The target was a PDZ domain-containing protein from an unclassified Bradyrhizobium.

Target sequence: MPTPGIAIVAASEAVAARLGTEGLIVVRTAPGSPAERAGIRGVDLSSGTLGDVITAADGKLVRRLSDLTDRIEQIGIGKPVRLSLRCEGGARDADVDIGRAH

Starting minibinder sequence: MRYKFKRLNFIFLEVFLNAFVKKGKLTEEELEEIRKKIKDDDGLEEAAEIFREKVGIDVVFIKDENGDVIGYELDNLII

Co-folded model of the target and the binder:
Amino acid sequence: MPTPGIAIVAASEAVAARLGTEGLIVVRTAPGSPAERAGIRGVDLSSGTLGDVITAADGKLVRRLSDLTDRIEQIGIGKPVRLSLRCEGGARDADVDIGRAH
Amino acid sequence: MRYKFKRLNFIFLEVFLNAFVKKGKLTEEELEEIRKKIKDDDGLEEAAEIFREKVGIDVVFIKDENGDVIGYELDNLII
Repeated sequence: MPTPGIAIVAASEAVAARLGTEGLIVVRTAPGSPAERAGIRGVDLSSGTLGDVITAADGKLVRRLSDLTDRIEQIGIGKPVRLSLRCEGGARDADVDIGRAH
Repeated sequence: MRYKFKRLNFIFLEVFLNAFVKKGKLTEEELEEIRKKIKDDDGLEEAAEIFREKVGIDVVFIKDENGDVIGYELDNLII
């Protein structure tokens, strides 16, 4: 059975905690992925800045991986999850279609 | 395969190193020490140890069959 996901690489809790960041730091999105299509940004290599931070899923705080993956698994492939994101420019929401994790 | 991602992995590490300096979790001097060790083929494990000691995050360098570093793993998560 395929694992539902949004095809991102995120930094772990340990990395986020050491940087003082609450949420999942997006490192990169897979090309052609639901996350990329939704405009989620990973690390910007040209400016050397970290990517978006996922702070909530469907209004529930995301502090660790399981907070996000449990919600994604509940929703299932073919439906969206609404992610709350933080970046240098402020906070925003994005609807991300759930597909296969890989 | 792994060769195609070698430079990208080091570039991501560089961005995180600079972020730790900006947050005051790593000094500029420590950053430069890590950079020097990463350039030295014999220094990569020492660089990982400095990173773990100063930042508290494990770094594992991925090597090919010739012993050349082709990538690294932070405690990253695929979702």

All structures and binding effects described here came from computational prediction, and none was measured at the bench.

The first mutant, F20R/I78V, was predicted to be damaging relative to the starting sequence, which remained the working design. F20, in the binder's first helix, had rested against target R18 and L19, while I78, in its third strand, only grazed the target. No reliable pose emerged, possibly because arginine brought a positive charge beside R18.

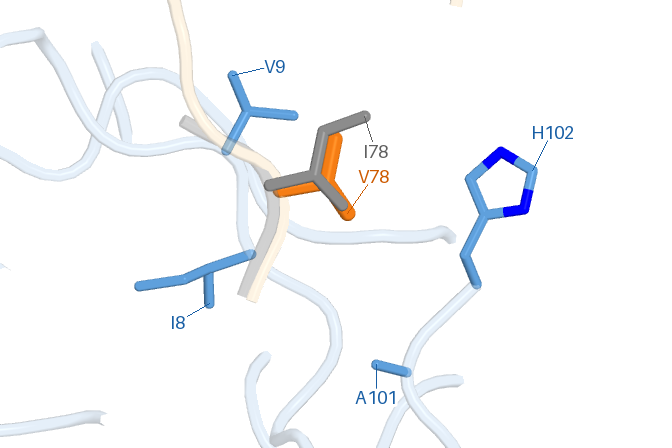
I78V near target I8, V9, A101 and H102, with the old side chain gray, the new one orange and target residues blue. Each close-up shows one of several predicted models, with close polar atoms joined by dashes; only those that persist from model to model count as bonds in the text.

For V15Y/L77I, the predicted effect was negative. Binder V15, in the first helix, had sat against target V43, G48 and T49, where tyrosine may have been too bulky. L77, in the third strand, had paired its backbone with target A10 and touched S12 and L65. The mutant could not be placed with confidence, so its contacts were unknown.

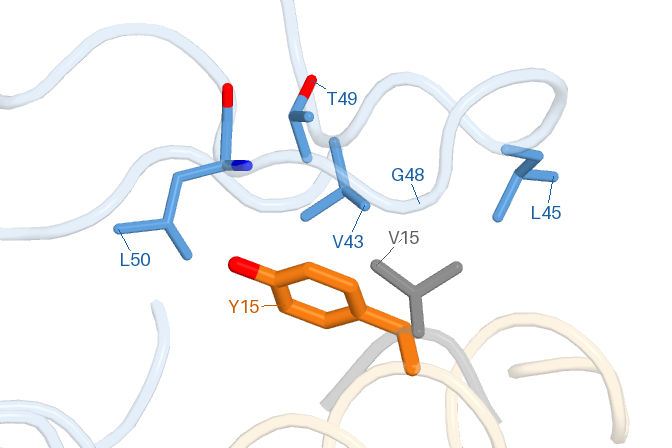
V15Y with target V43, L45, G48, T49 and L50.

F5W/F20S/I57R was predicted to be damaging. In the binder's loops, F5 had skimmed target R28, and I57 had covered target A14 and V15. The pose became uncertain. Serine and arginine plausibly suited the nonpolar contacts at positions 20 and 57 poorly, though neither was tested alone.

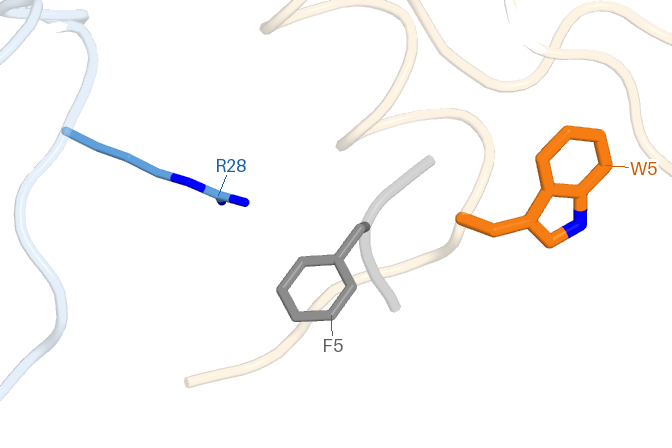
F5W beside target R28, with the mutant laid onto the earlier design's pose.

The predicted effect of A19M/K23D/K54W was negative. Binder A19 had hardly reached target L19 and L50, K23 had leaned on target L19, and K54, in the third helix, had made a backbone hydrogen bond to target R18. Aspartate offered less hydrocarbon for packing than lysine, but without a dependable pose the cause stayed open.

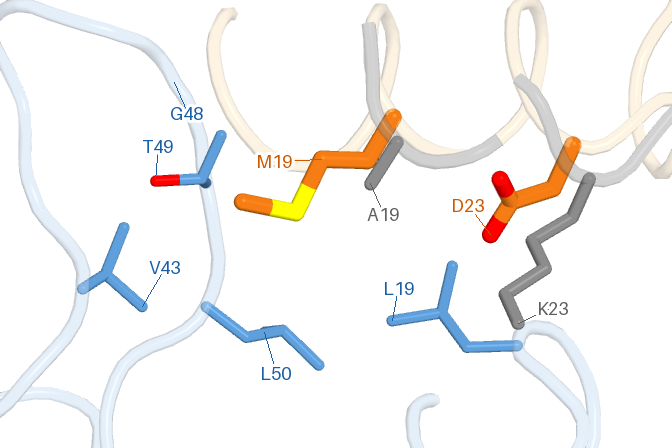
A19M and K23D near target L19, V43 and L50.

L77Y/I78P was predicted to be tolerated, with about the same result as the working design, and was not kept. Binder Y77 preserved the backbone bond to target A10 but lost the packing on S12 and L65. P78 only brushed target I8, while binder F5 settled against target R28. Backbone pairing seemed to matter more here than the leucine's contacts.

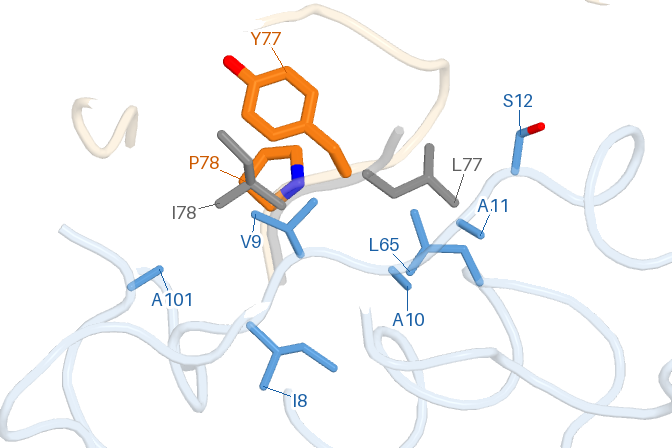
L77Y and I78P with target I8, V9, A10, S12 and L65.

A19L/K25Y/N76E had a positive predicted effect and became the working design. In the first helix, the new leucine packed against target L19 and L50, which alanine had scarcely reached. Loop residue Y25 kept the contact with target R18 without lysine's like charge, and E76 lay on target V9 as asparagine had. Binder F5 gained target R28, while F16 lost target A11. Fuller packing and reduced repulsion were both plausible contributors.

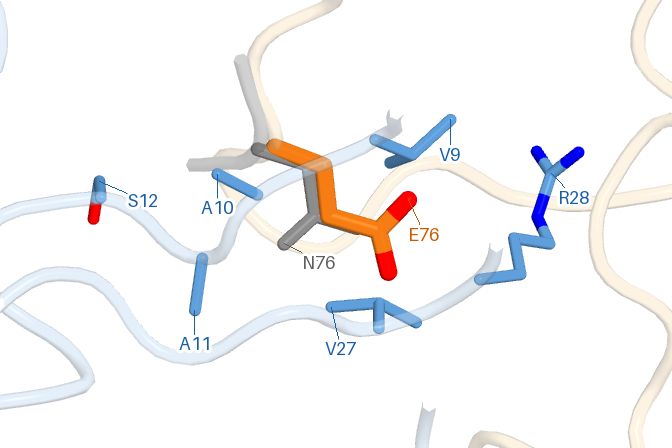
N76E among target V9, A10, A11, S12, V27 and R28.

L8A/K23L/E76K was predicted to be damaging. Binder K23 had hydrogen-bonded to the backbone of target L19, which a leucine side chain could not do. The charge at position 76, against target V9, was also reversed, and loop residue L8, faintly touching target R28, was shortened. No trustworthy pose was available to separate these effects.

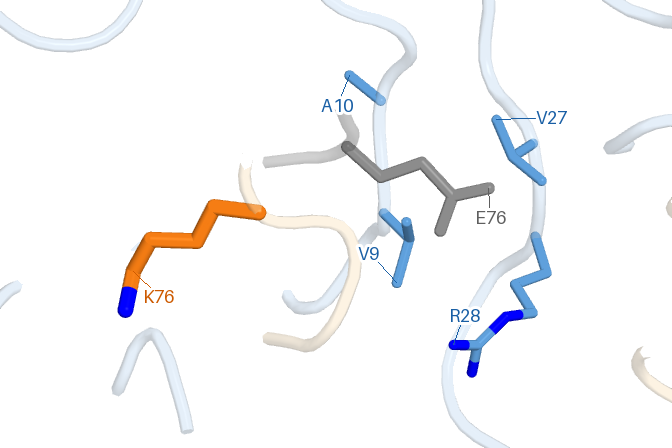
E76K near target V9, A10, V27 and R28, with the mutant laid onto the earlier design's pose.

I57L/L74M was predicted to be advantageous, and both changes were carried forward. Binder L57 covered target A14, V15 and R18 just as isoleucine had, and loop residue M74, like the leucine before it, only grazed target V15. Binder I79 lost its packing on target I8 and L65. These contacts did not explain the gain.

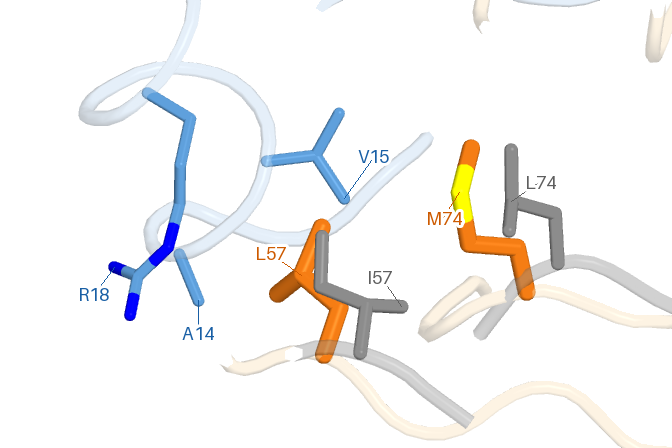
I57L and L74M beside target A14, V15 and R18.

For K4Y/F20L/Y25K, the predicted effect was strongly negative. Binder K4 had been only marginally in contact with target A30 and P31, whereas F20 and Y25 had both pressed on target R18. The pose was unresolved, perhaps because the ring at 20 was gone and a positive charge had returned at 25.

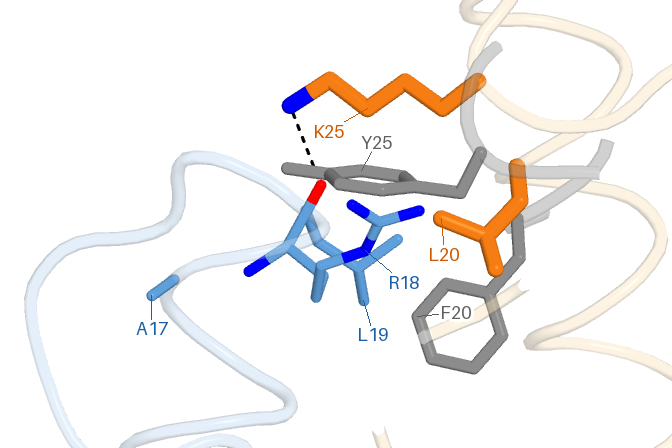
F20L and Y25K near target A17, R18 and L19.

F5H/K6G/K54R was predicted to be advantageous and became the working design. Binder F5 had by then lain across target A7, I8, V9, T29 and A30, but histidine made no lasting contact. G6 skimmed target V9, and position 54 had no stable contact before or after. Instead, binder Y3 gained packing on target T3 and T69 and a hydrogen bond to the P4 backbone. The altered loop may have freed this tyrosine to dock.

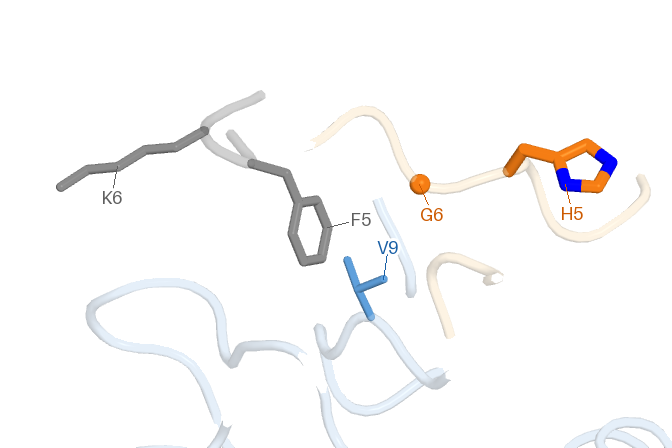
F5H and K6G near target V9, with the old binder laid onto the new pose.

Y3S/V55R/E76Y was predicted to be severely damaging. Serine removed the binder ring that had contacted target T3, P4, T69, E73 and A101. V55, in the third helix, had packed on target R18 and bonded to it through its backbone, so arginine there risked repulsion. E76 had rested on target A11 and V27. With no credible pose, any of these changes could have been responsible.

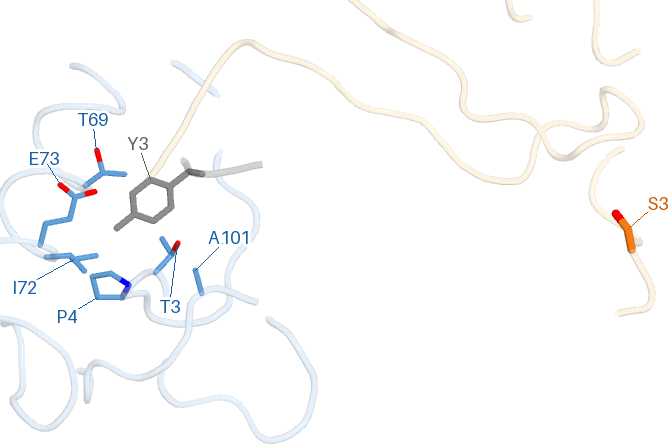
Y3S with target T3, P4, T69, E73 and A101, the mutant laid onto the earlier design's pose.

The predicted effect of L8W/V15N/I78E was strongly negative. Binder L8 had by now nestled against target V9, V27 and R28, V15 against target V43 and G48, and I78 against target H102. Each aliphatic side chain became bulkier or more polar, which may explain why no firm pose was found.

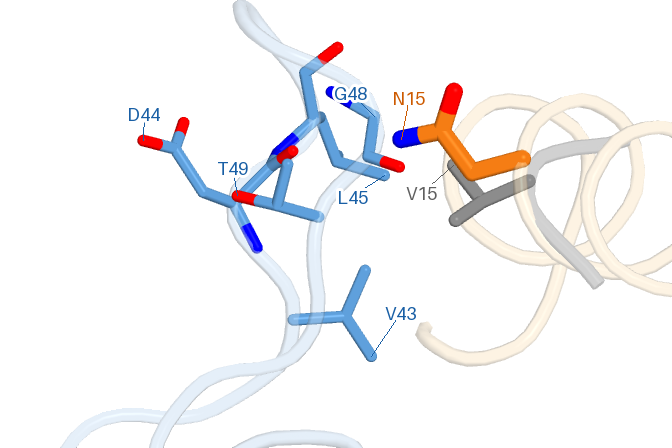
V15N near target V43, L45 and G48, with the mutant laid onto the earlier design's pose.

F20M/G56Y/I78W was predicted to be highly damaging. Methionine replaced the binder ring lying on target R18 and L19, while large aromatics replaced loop residue G56, just within reach of target R18, and I78, beside target H102. The complex was not confidently modelled. Lost ring packing or crowding could have contributed.

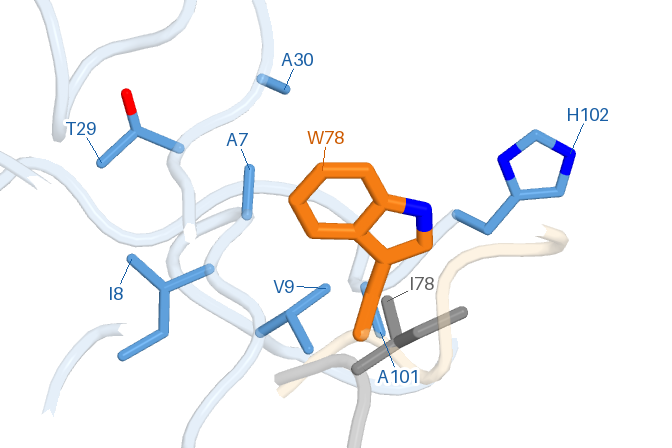
I78W among target A7, I8, V9, A101 and H102.

G6F/L57E/I79W had a large negative predicted effect. The binder's terminal I79 had paired its backbone with target I6, A7 and I8 and tucked its side chain against L68 and T69. Tryptophan may not have fitted there. Glutamate also put a charge where L57 had covered target A14 and V15, and G6 gained a ring near target V9. The pose was left undetermined.

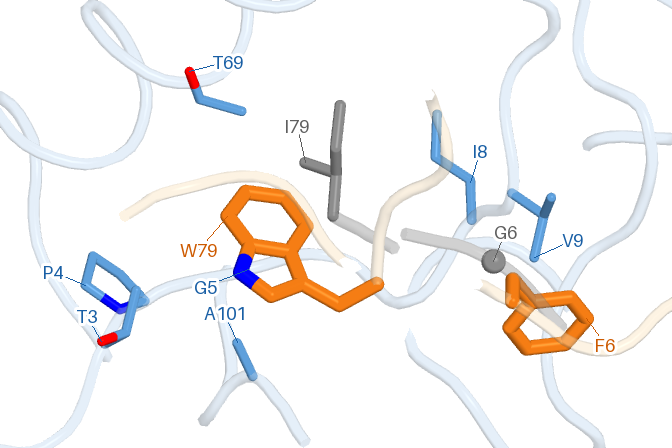
I79W and G6F near target P4, G5, I8, V9 and T69.

V55E/L77K/I78T was predicted to be very damaging. Glutamate at binder position 55 might have attracted target R18, but the mutant had no convincing pose. Lysine replaced the nonpolar contact of L77 with target L65, and threonine made the contact with target H102 more polar. Any charge pairing was apparently not enough to compensate.

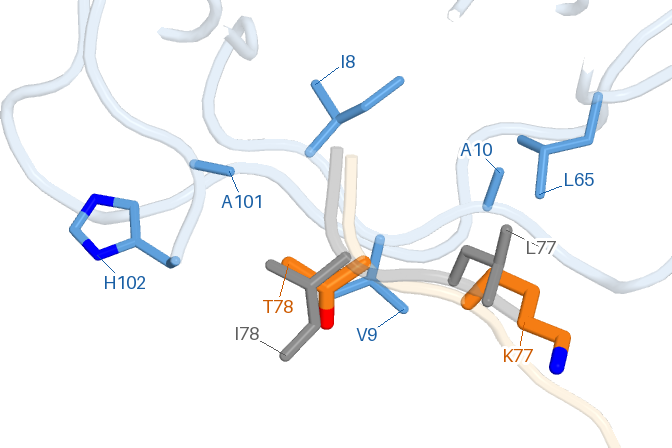
L77K and I78T with target I8, V9, A10, L65 and H102.

For G43I/I78V/I79K, the predicted effect was strongly negative. Binder position 43, in the third helix, had no stable target contact before or after. The pose shifted, and V78 and K79 disengaged, losing the terminal backbone pairing, while binder Y3 lost target T3, P4 and E73. New contacts from binder F16, K23 and G56 to target L50, L19 and R18, respectively, did not make up for this. Lysine was probably a poor match for the site by target L68.

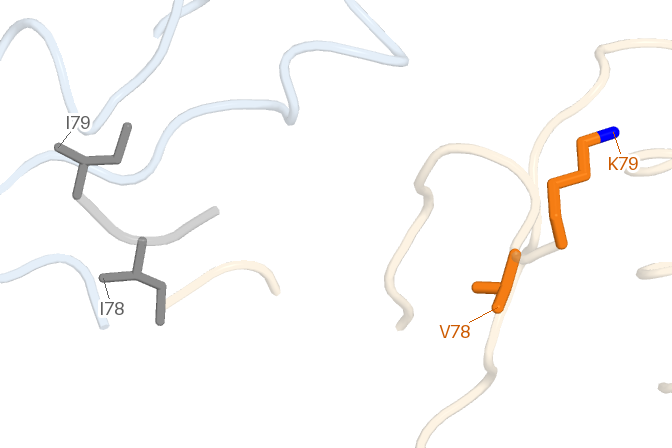
I79K and I78V, with the old binder laid onto the new pose and no target residue near enough to draw.

R2L/V15Q was predicted to be severely damaging. Binder R2 had only brushed target T3 and H102, making the polar replacement of V15, against target V43 and G48, the likelier cause. No pose could be trusted, but the tyrosine, asparagine and glutamine mutants all fitted a preference for a small nonpolar side chain here.

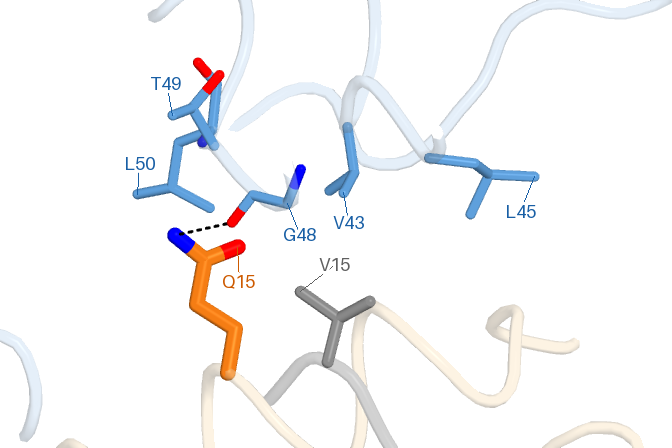
V15Q with target V43, L45, G48, T49 and L50.

I11T/F20Y/Y25R had a strongly negative predicted effect. In the binder's first helix, T11 lost isoleucine's contact with target L45, while Y20 still lay on target R18 and L19. R25 touched target R18 but brought like charges together. Binder D75 also lost its hydrogen bonds to target S12, and E76 its packing on target A11. Repulsion and lost packing seemed likelier causes than the added hydroxyl at 20.

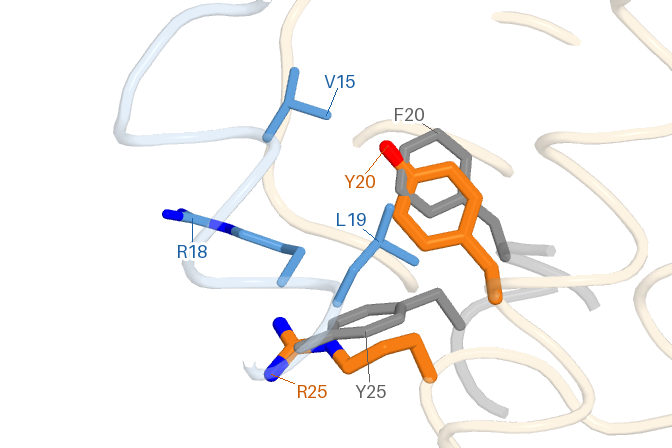
F20Y and Y25R beside target V15, R18 and L19.

F16Y/Y25M/L77F was predicted to be advantageous and was kept. Binder Y16, in the first helix, retained target V15 and L19 but lost V27 and V43. M25 remained an uncharged partner for target R18, and F77 kept the backbone bond to target A10 and the packing on L65. Binder G56 gained a backbone hydrogen bond to target R18 and I79 regained target L65, though D75 lost some contact with target S12. No single change could be credited.

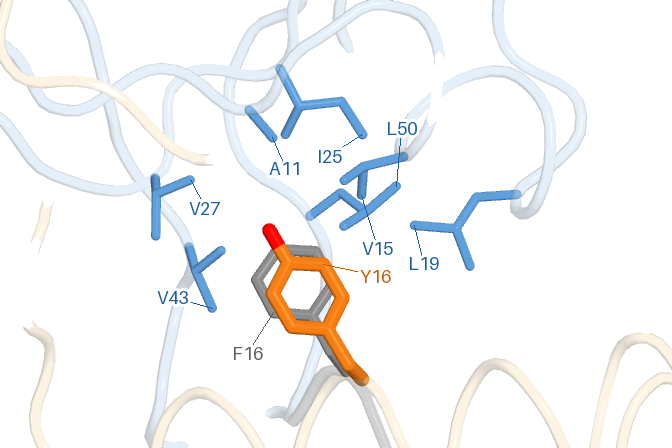
F16Y among target A11, V15, L19, V27, V43 and L50.

That mutant was the best design overall, with a confidently modelled interface and a predicted outcome far better than the start. It carried F5H, K6G, F16Y, A19L, K25M, K54R, I57L, L74M, N76E and L77F.

Final minibinder sequence: MRYKHGRLNFIFLEVYLNLFVKKGMLTEEELEEIRKKIKDDDGLEEAAEIFRERVGLDVVFIKDENGDVIGYEMDEFII

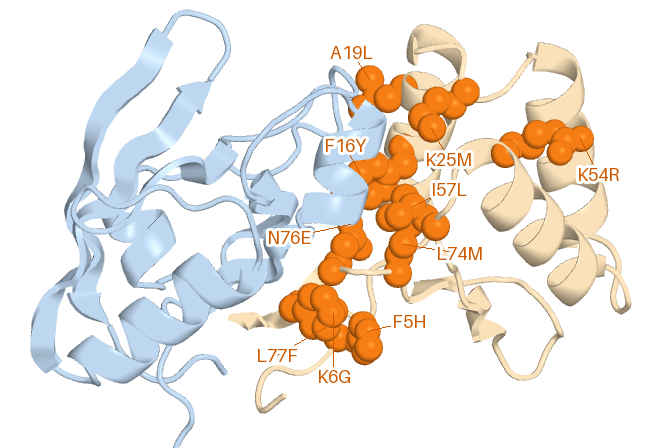
The whole final complex, with the target pale blue, the binder pale orange and side chains differing from the start as orange spheres.

The predictions favored a binder whose C-terminal segment paired its backbone with target I6 to I8, A10 and S12. Its side chains were hydrophobic, with isoleucine at 79 against target L65, L68 and T69, and leucine or phenylalanine at 77. Binder Y3 added packing and hydrogen bonds around target P4, T69 and E73.

Along the first helix, they favored I11, F12 and a compact V15 against the target's V43, L45 and G48 patch, leucine at 19 against target L19 and L50, and aromatic rings at 16 and 20. Around target R18, the preferred partners were uncharged: methionine or tyrosine at binder position 25, valine at 55 and leucine at 57, supported by backbone hydrogen bonds from 55 and 56.

The predictions disfavored positive charge at 25, charged residues at 55 or 57, lysine at 77 or 79, tryptophan at 79, bulky or polar residues at 15, and replacement of F20. Because every mutant combined changes, these preferences remained inferences.